A nanobody against a bacterial XRE family transcriptional regulator

The nanobody covers a patch of helix and neighbouring loops on a bacterial XRE family transcriptional regulator. This surface is rich in acidic and basic side chains, with a tryptophan and a leucine among them. All structures and binding effects described here are predicted by computation, and none is measured in the laboratory.

Target sequence: MPTSKRPASDARKVFGIRLREARWERDLTLEDVAEKADMNWSYIAQVERGERNVSIDNLAALADAVDMALPDLLQPLPAGTDDQKTQAVSKKKKQTNG

Starting nanobody: EVQLVESGGGLVQTGGSLRLSCTASGSLDSYSVLGWYRQVPGTQYELVAGINKNERKGYEDSVKGRFTISRDNAKNTLYLQMNSLKPEDTGMYYCAGKIAGSPKYSWGQGTQVTVSS

Here is the predicted structure of the unmutated complex.
């Protein structure tokens, strides 16, 4: 199955999930990260949900705020990612997602 | 080689409850954070709840107040108590743990939760 296309959503979801994990690992609240990154906490919540197109400078600031290297926050998720769909419409042809 | 095995999924009516379990083949203390993830086929993949080794808990907004994550270190088991279930909670639920000091994760194979109206 060809995996990648240019949808913005996969990278946003990966970063958001890994940012949230890093934040939880360190016992930080959204407000703690907001203060460290000089950002609004509701924006960070949206980033964690994969709802924002985040500039690379903001990605770097968020990584610094949680003491992670940016590449580590962009590591692919393990198996079970979103691509076992098929038919239903999707997968290959204009397949769906959620 | 640490393995995570989920159980407790099933079919339940709206308003019902389920408790998911995730048993690790080794100590839960090997993980810096443990979490439950869910995916509806063809839809988004979500991190639903997490618990770190200090037992601080975090939840996705749509499940706060209805779901509770907990761990029992003596049984090497992570739990997700799911109350007031809604059809939107239907999906495959996965247990995963980030290994402390490593970018690596352990992931389970998933357990299906189906909430009927």
């Amino acid at each position: 199955m060809p995996t990648s296309k240019r949808p913005a959503s996969d990278a946003r979801k990966v970063f958001g999930i890994r940012l949230r994990e890093a934040r939880w690992e360190r016992d930080l609240t959204l407000e703690d990260v907001a203060e460290k990154a000089d950002m609004n906490w509701s924006y960070i919540a949206q980033v964690e949900r994969g709802e924002r197109n985040v500039s690379i400078d903001n990605l770097a600031a968020l990584a610094d705020a949680v003491d992670m290297a940016l590449p580590d926050l962009l590591q692919p998720l393990p198996a079970g990612t979103d691509d076992q769909k098929t038919q239903a419409v999707s997968k290959k042809k204009k397949q769906t997602n959620g | 080689e640490v393995q995570l095995v989920e159980s407790g999924g099933g079919l339940v009516q709206t308003g019902g409850s389920l408790r998911l379990s995730c048993t690790a083949s080794g100590s839960l203390d090997s993980y810096s954070v443990l979490g439950w993830y869910r995916q509806v086929p063809g839809t988004q993949y979500e991190l639903v709840a997490g618990i770190n080794k200090n037992e601080r808990k975090g939840y996705e907004d749509s499940v706060k107040g209805r779901f509770t994550i907990s761990r029992d270190n003596a049984k090497n088991t992570l739990y997700l108590q799911m109350n007031s279930l809604k059809p939107e909670d239907t999906g495959m639920y996965y247990c995963a743990g980030k290994i402390a000091g490593s970018p690596k994760y352990s992931w389970g194979q998933g357990t299906q939760v189906t909430v009927s109206s």

Residues are numbered sequentially along each chain, without an antibody numbering scheme. Every substitution is in the binder.

At the start, binder Tyr37 and Tyr105 hydrogen-bond to Glu21 on a target helix, while Ser32 and Lys98 engage Glu25 one turn along. Binder Leu47 lies against target Arg20 and Trp24. In CDR2, Asn52, Asn54 and Arg56 gather around target Asp27, and framework Tyr45 and Trp107 meet the target's loop residues Leu77 and Pro78.

Trial 1. Pro103→Ile and Tyr105→Ser, both in CDR3, are together predicted to improve binding. Where the proline makes no stable contact, isoleucine packs against target Asp72. Serine gives up the tyrosine's hydrogen bonds and packing with target Arg18 and Glu21, only grazing Arg18. The binder shifts, and its Trp107 reaches target Leu77. The new packing may outweigh the lost bonds, though neither substitution can be credited alone. Both are carried forward.

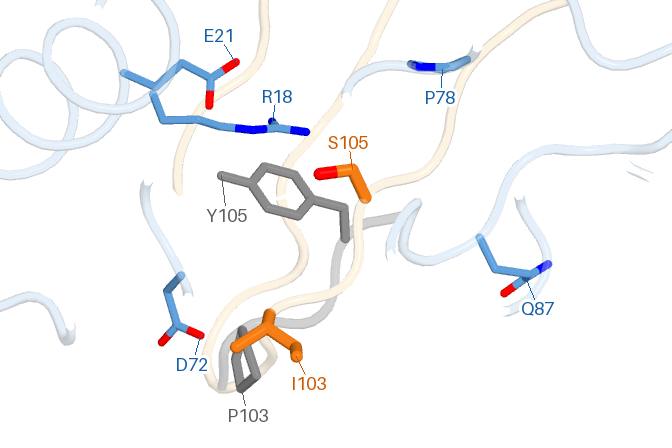
Pro103→Ile and Tyr105→Ser with target Arg18, Glu21, Asp72 and Pro78, showing old side chains in gray, new ones in orange and target residues in blue. Each close-up shows one of several predicted models, with close polar atoms joined by dashes; the discussion ignores those that don't recur across predictions.

Trial 2. With Ile99→Tyr and Ser102→Thr in CDR3, the modelled interface improves. Neither original residue holds a steady contact, and the replacements only brush the target, Tyr99 at Glu25 and Thr102 at Met68. Framework Tyr37 gains packing against target Leu77, so the benefit may be indirect. The pair joins the best design so far.

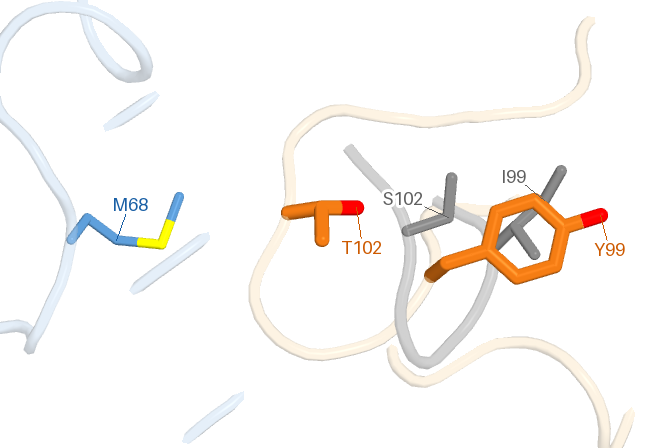
Ile99→Tyr and Ser102→Thr with target Met68.

Trial 3. Tyr99→Lys underperforms the best design so far in silico. Lysine, like tyrosine, merely skims target Glu25, forming no salt bridge despite its opposite charge. Binder Tyr45 gains a hydrogen bond to the backbone of target Gly80, but Tyr37 and Trp107 both lose Leu77, which may be the greater cost. Tyr99 stays.

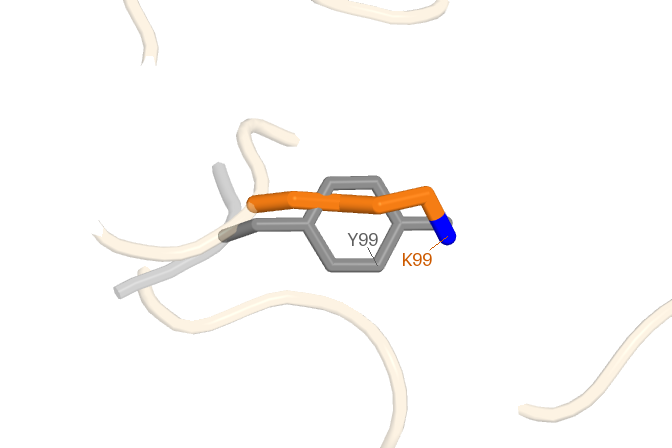
Tyr99→Lys, with no target residue near enough to draw.

Trial 4. Ser32→Leu in CDR1, combined with Tyr99→Phe, is predicted to impair binding severely. Leucine still packs on target Glu25 but cannot make serine's hydrogen bond to it, and phenylalanine has no lasting contact. The pose shifts, with binder Leu47 gaining target Glu21 and Tyr37 losing Leu77. Each substitution removes a hydroxyl, and their effects cannot be separated. Neither is kept.

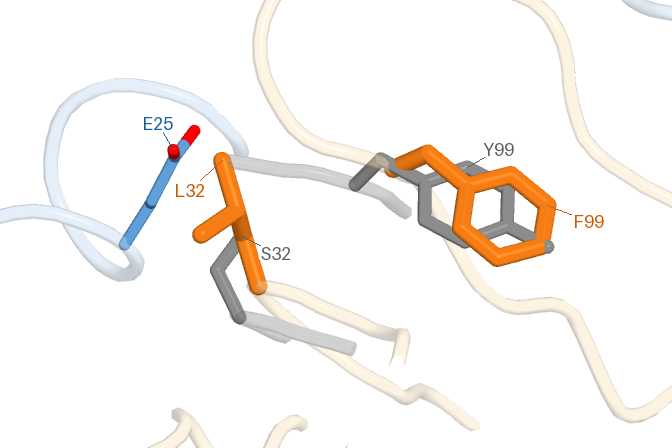
Ser32→Leu and Tyr99→Phe with target Glu25.

Trial 5. Asn52→Ile in CDR2 is predicted to be highly damaging and is dropped. The asparagine amide hydrogen-bonds to target Asp27 and to the backbone of target Trp24. Isoleucine is similar in size and packs against both, but its side chain can bond to neither. Binder Arg56 gains a salt bridge to Asp27, while Tyr37 loses target Leu77. Packing appears to be a poor exchange for these hydrogen bonds.

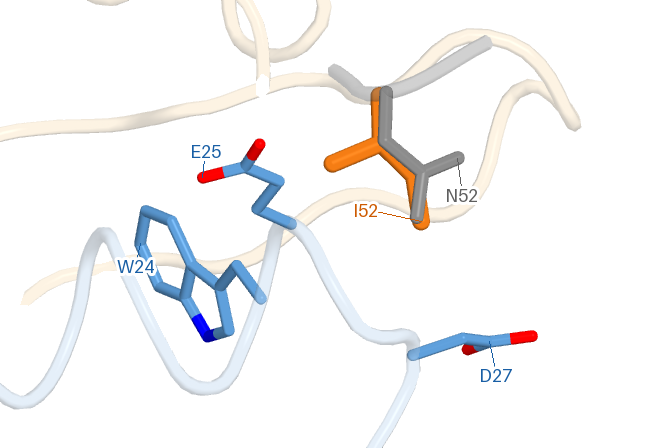
Asn52→Ile with target Trp24, Glu25 and Asp27.

Trial 6. Asn52→Ile together with Tyr59→Gly scores below the best design so far. Isoleucine again forfeits both hydrogen bonds, and position 59 swaps a faint contact with target Trp24 for one with Arg20. In a shifted pose, binder Lys57 packs on Trp24 and Glu60 pairs with target Lys13. However, binder Tyr37, Gln44 and Asn54 lose target Leu77, Asp10 and Asp27, respectively. The rearrangement may soften the loss of asparagine, but the pair is discarded.

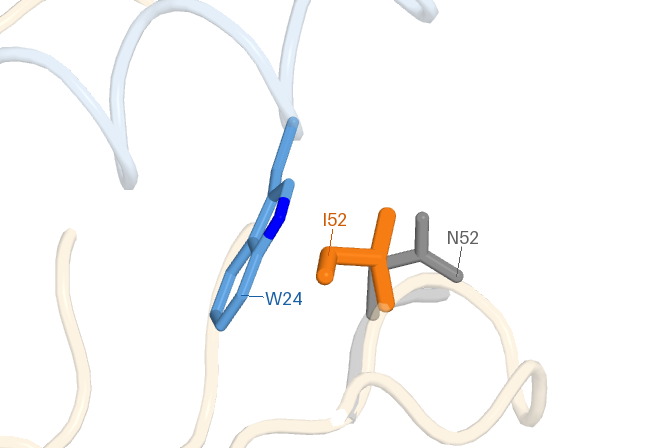
Asn52→Ile with target Trp24, the earlier binder overlaid on the new pose.

Trial 7. The modelled interface deteriorates with Tyr99→Gly, so tyrosine remains. Position 99 stays in marginal contact with target Glu25, and binder Tyr37 loses target Leu77, as it does in the lysine and phenylalanine variants. Tyr99 may support the binder's shape or placement, since its direct contact explains little.

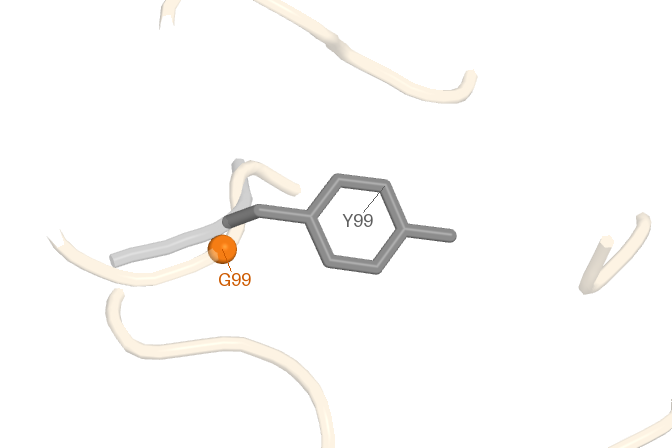
Tyr99→Gly, with no target residue in drawing range.

Trial 8. Val33→Leu in CDR1 is predicted to improve binding greatly. Valine only just reaches target Glu21 and Glu25. Leucine, one carbon longer, packs against both and against Trp24, although binder Leu47 loses target Ile17. These three target residues lie on one face of the helix, and leucine probably fills the space between the tryptophan ring and the glutamates' aliphatic stems. Leu33 is carried forward.

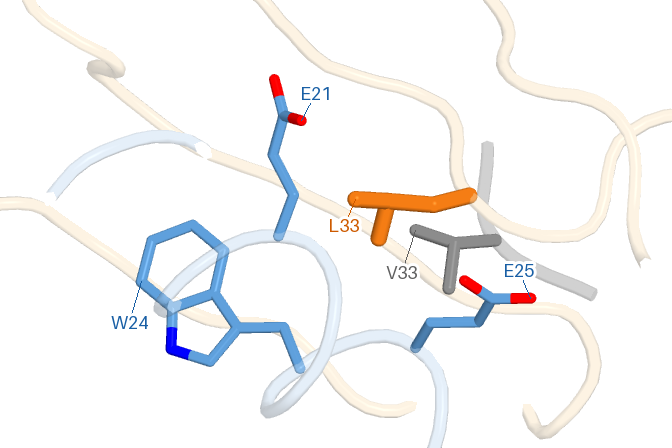
Val33→Leu with target Glu21, Trp24 and Glu25.

Trial 9. Gly50→Ser and Asn52→Thr in CDR2 score far below the new best design. Serine adds packing against target Trp24, but threonine hardly touches that residue and makes neither of asparagine's hydrogen bonds. Binder Asn54 also loses its bond to target Asp27, while Arg56 gains a salt bridge there. Threonine is polar but may be too short, though the serine could share the blame. Both are dropped.

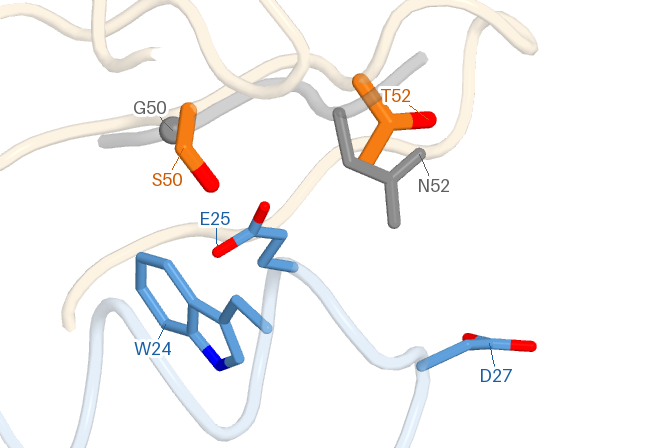
Gly50→Ser and Asn52→Thr with target Trp24, Glu25 and Asp27.

Trial 10. Glu55→Asp in CDR2 is predicted to be tolerated, with essentially no change. Neither side chain contacts the target consistently, so shortening the residue while keeping its charge has little to disturb. The best design so far keeps Glu55.

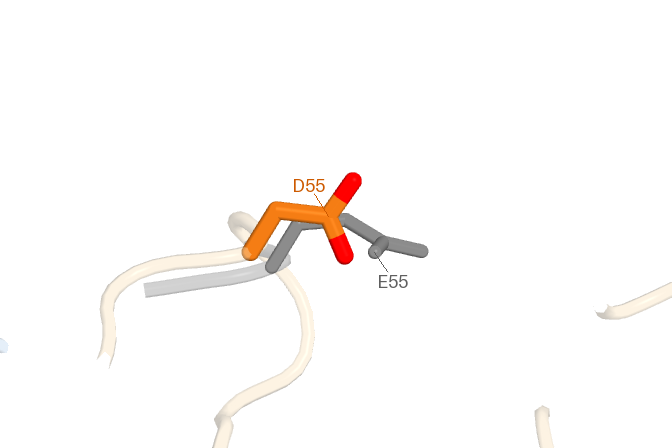
Glu55→Asp, with no target residue close enough to show.

Trial 11. Asp29→Leu in CDR1 leaves predicted binding about the same. The change from charged to hydrophobic is substantial, but neither residue has a stable target partner, which probably explains the indifference. It is not adopted.

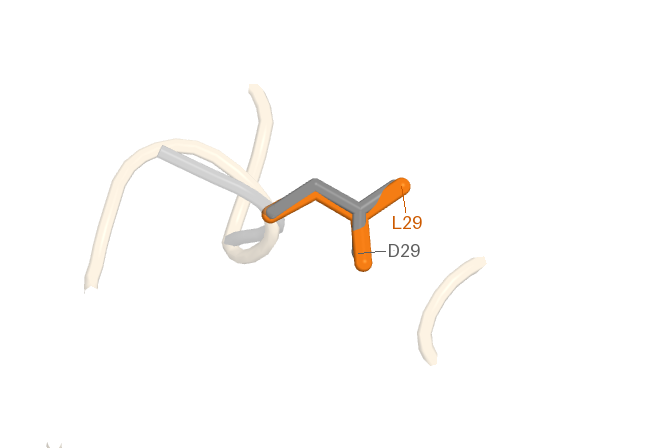
Asp29→Leu, with no target residue nearby to draw.

Trial 12. Asn54→Ala in CDR2 scores about level with the best design so far and is not kept. Alanine loses the hydrogen bond to target Asp27, and binder Asn52 loses its own bond to Asp27 too. A new salt bridge from binder Arg56 may compensate. Asn52 retains its bond to the backbone of target Trp24, suggesting that this is the more important of its two.

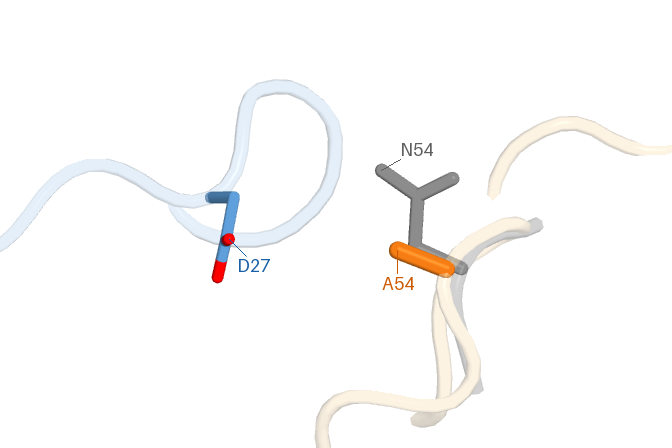
Asn54→Ala with target Asp27.

Trial 13. The CDR2 pair Asn52→Thr and Arg56→Leu is predicted to impair binding. Threonine grazes target Trp24 and Glu25 without hydrogen-bonding, and leucine keeps arginine's packing on Asp27 but has no charge to offer it. Binder Leu33 loses target Glu25, and Asn54 loses Asp27. New contacts from binder Gln44 to target Asp10 and Glu60 to Arg20 apparently fall short of compensating. The pair is set aside.

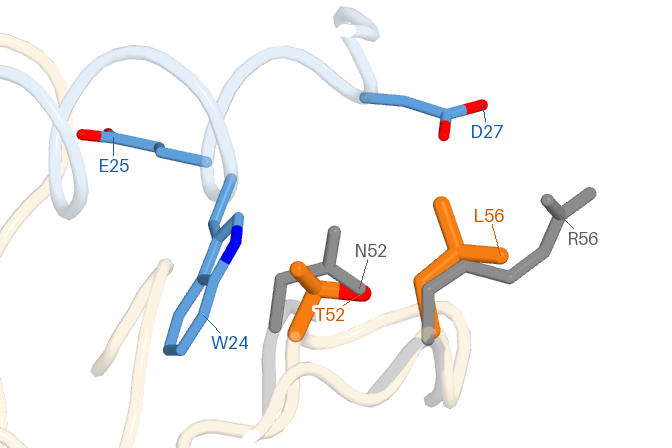
Asn52→Thr and Arg56→Leu with target Trp24, Glu25 and Asp27.

Trial 14. Asn52→Met with Ile103→Gln underperforms in silico, and neither is retained. Methionine packs on target Trp24 without the two hydrogen bonds. Glutamine trades isoleucine's packing on target Asp72 and Gln75 for glancing contacts with these and Met68. Binder Arg56 and Glu60 gain salt bridges, Lys98 moves its packing from target Glu21 to Glu25, and Ser32 stops packing on Glu25. With both substituted sites losing interactions, either could be responsible.

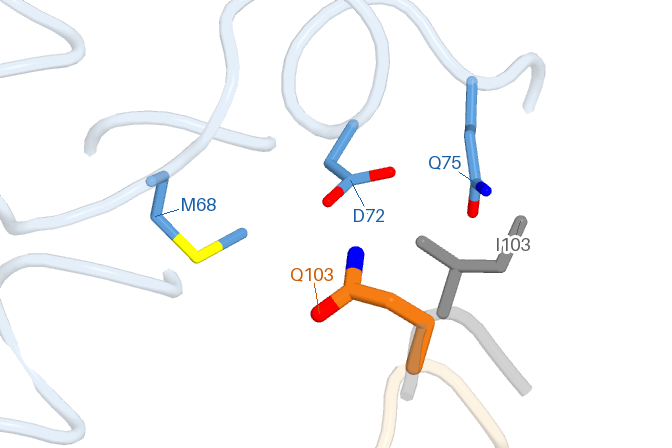
Ile103→Gln with target Met68, Asp72 and Gln75.

Trial 15. Gly58→Lys in CDR2 is predicted to be tolerated, bringing no clear gain. Glycine scarcely meets target Trp24, whereas lysine packs against it and forms a salt bridge with Asp27. Binder Arg56 also pairs with Asp27, and Gln44 and Leu47 add packing on the target helix. The contacts do not explain why these additions achieve so little. Gly58 stays.

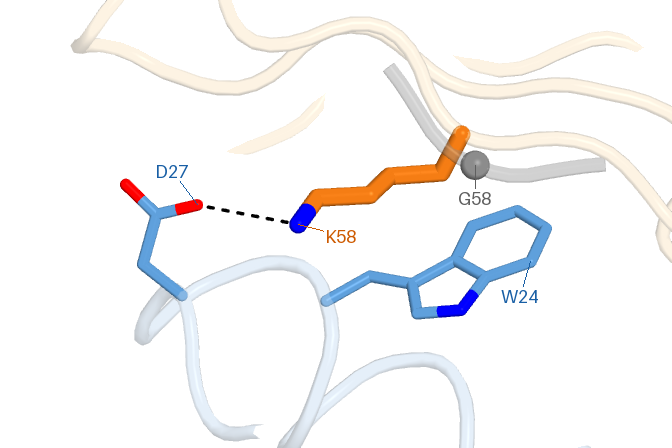
Gly58→Lys with target Trp24 and Asp27.

Trial 16. With Asn52→His, the modelled interface deteriorates sharply. Histidine packs on target Glu25 and hydrogen-bonds to its backbone, replacing asparagine's bonds to Trp24 and Asp27. Binder Tyr37 gains packing on target Glu21, and Arg56 and Asp61 gain salt bridges to Asp27 and Arg49, without rescuing the design. The site seems to need asparagine's particular geometry as well as its polarity, and Asn52 remains.

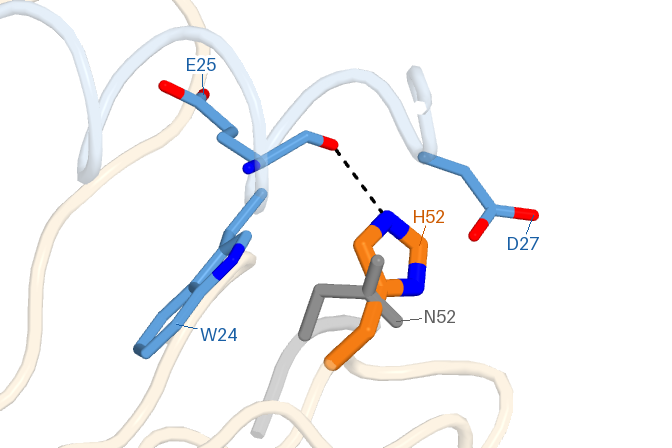
Asn52→His with target Trp24, Glu25 and Asp27.

Trial 17. Leu33→Glu and Gly58→Arg together are predicted to be severely damaging and are discarded. The complex cannot be modelled with confidence, so the new contacts are unknown. A carboxylate in leucine's place would lie between target Glu21 and Glu25, where repulsion is plausible, but a contribution from the arginine cannot be excluded.

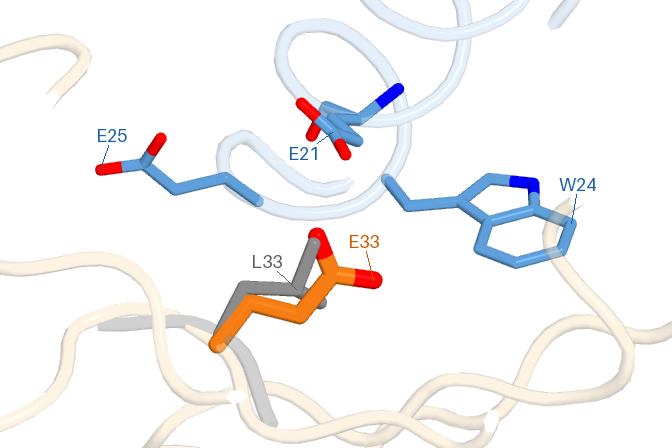
Leu33→Glu overlaid on the earlier design's pose, with target Glu21, Trp24 and Glu25.

Trial 18. Leu33→Val with Gly58→Leu scores far below the best design so far. Valine packs only on target Glu25, giving up Glu21 and Trp24, while Leu58 reaches Trp24. Binder Tyr45 gains target Gly80, but Leu47 loses Arg20, and Tyr37 and Trp107 lose Leu77. Given trial 8, the return to valine probably accounts for much of the decline. Neither substitution is kept.

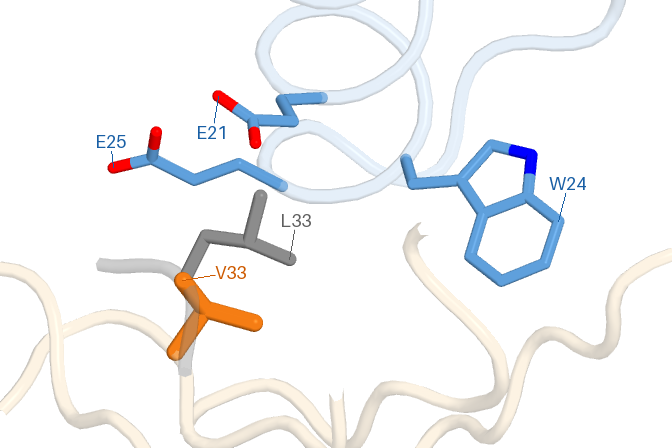
Leu33→Val with target Glu21, Trp24 and Glu25.

Trial 19. Leu33→Lys and Tyr59→Met are predicted to impair binding heavily, and both are dropped. No reliable pose emerges from which to read contacts. Lysine might seem suited to the target's two glutamates, but it may fit the space beside Trp24 poorly or be costly to bury. The effect of replacing Tyr59, which only brushes Trp24, cannot be separated out.

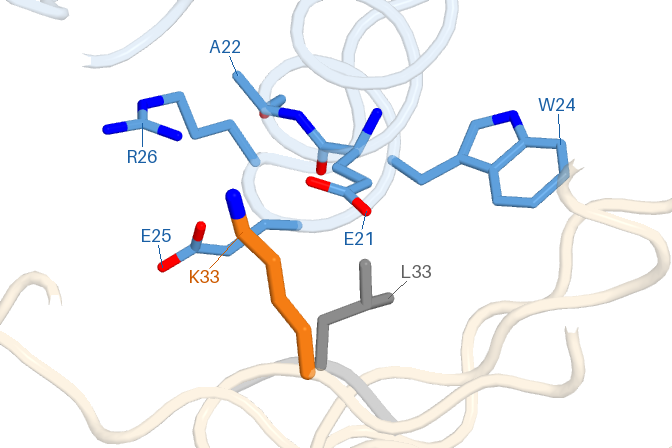
Leu33→Lys overlaid on the earlier design's pose, with target Glu21, Trp24 and Glu25.

The overall best is the design from trial 8, carrying Val33→Leu, Ile99→Tyr, Ser102→Thr, Pro103→Ile and Tyr105→Ser. It far outperforms the starting nanobody in silico, and its interface is modelled with confidence.

Final nanobody: EVQLVESGGGLVQTGGSLRLSCTASGSLDSYSLLGWYRQVPGTQYELVAGINKNERKGYEDSVKGRFTISRDNAKNTLYLQMNSLKPEDTGMYYCAGKYAGTIKSSWGQGTQVTVSS

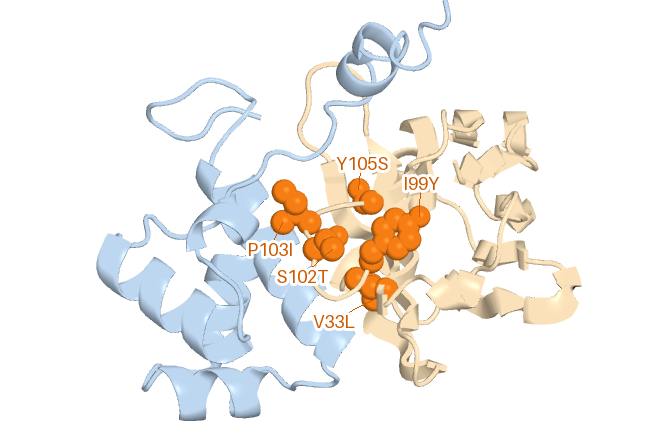
The final complex, with the target in pale blue, the binder in pale orange and side chains that differ from the start as orange spheres.

Against this target, the predictions favor a binder centred on target Glu21, Trp24 and Glu25. They most clearly favor leucine at binder position 33, packing against all three, and asparagine at 52, hydrogen-bonding to the Trp24 backbone and Asp27. Around these, the best model has Ser32 bonding to Glu25, Tyr37 and Lys98 engaging Glu21, and Leu47 covering Arg20 and Trp24.

A second patch appears to suit hydrophobic and aromatic side chains. Binder Ile103 packs on target Asp72 and Gln75, while Tyr37, Tyr45 and Trp107 cover Leu77 and Pro78. Tyrosine is favored at binder position 99, probably for indirect reasons, and positions 29, 54, 55 and 58 each tolerate the single substitution tried there.

The predictions argue against replacing Asn52 or shortening Leu33. With less certainty, because the evidence comes from paired substitutions, they also argue against a charge at 33 or removing the hydroxyl at 32. Extra salt bridges bring no dependable predicted gain: even on this charged surface, the models favor close packing and precisely placed hydrogen bonds.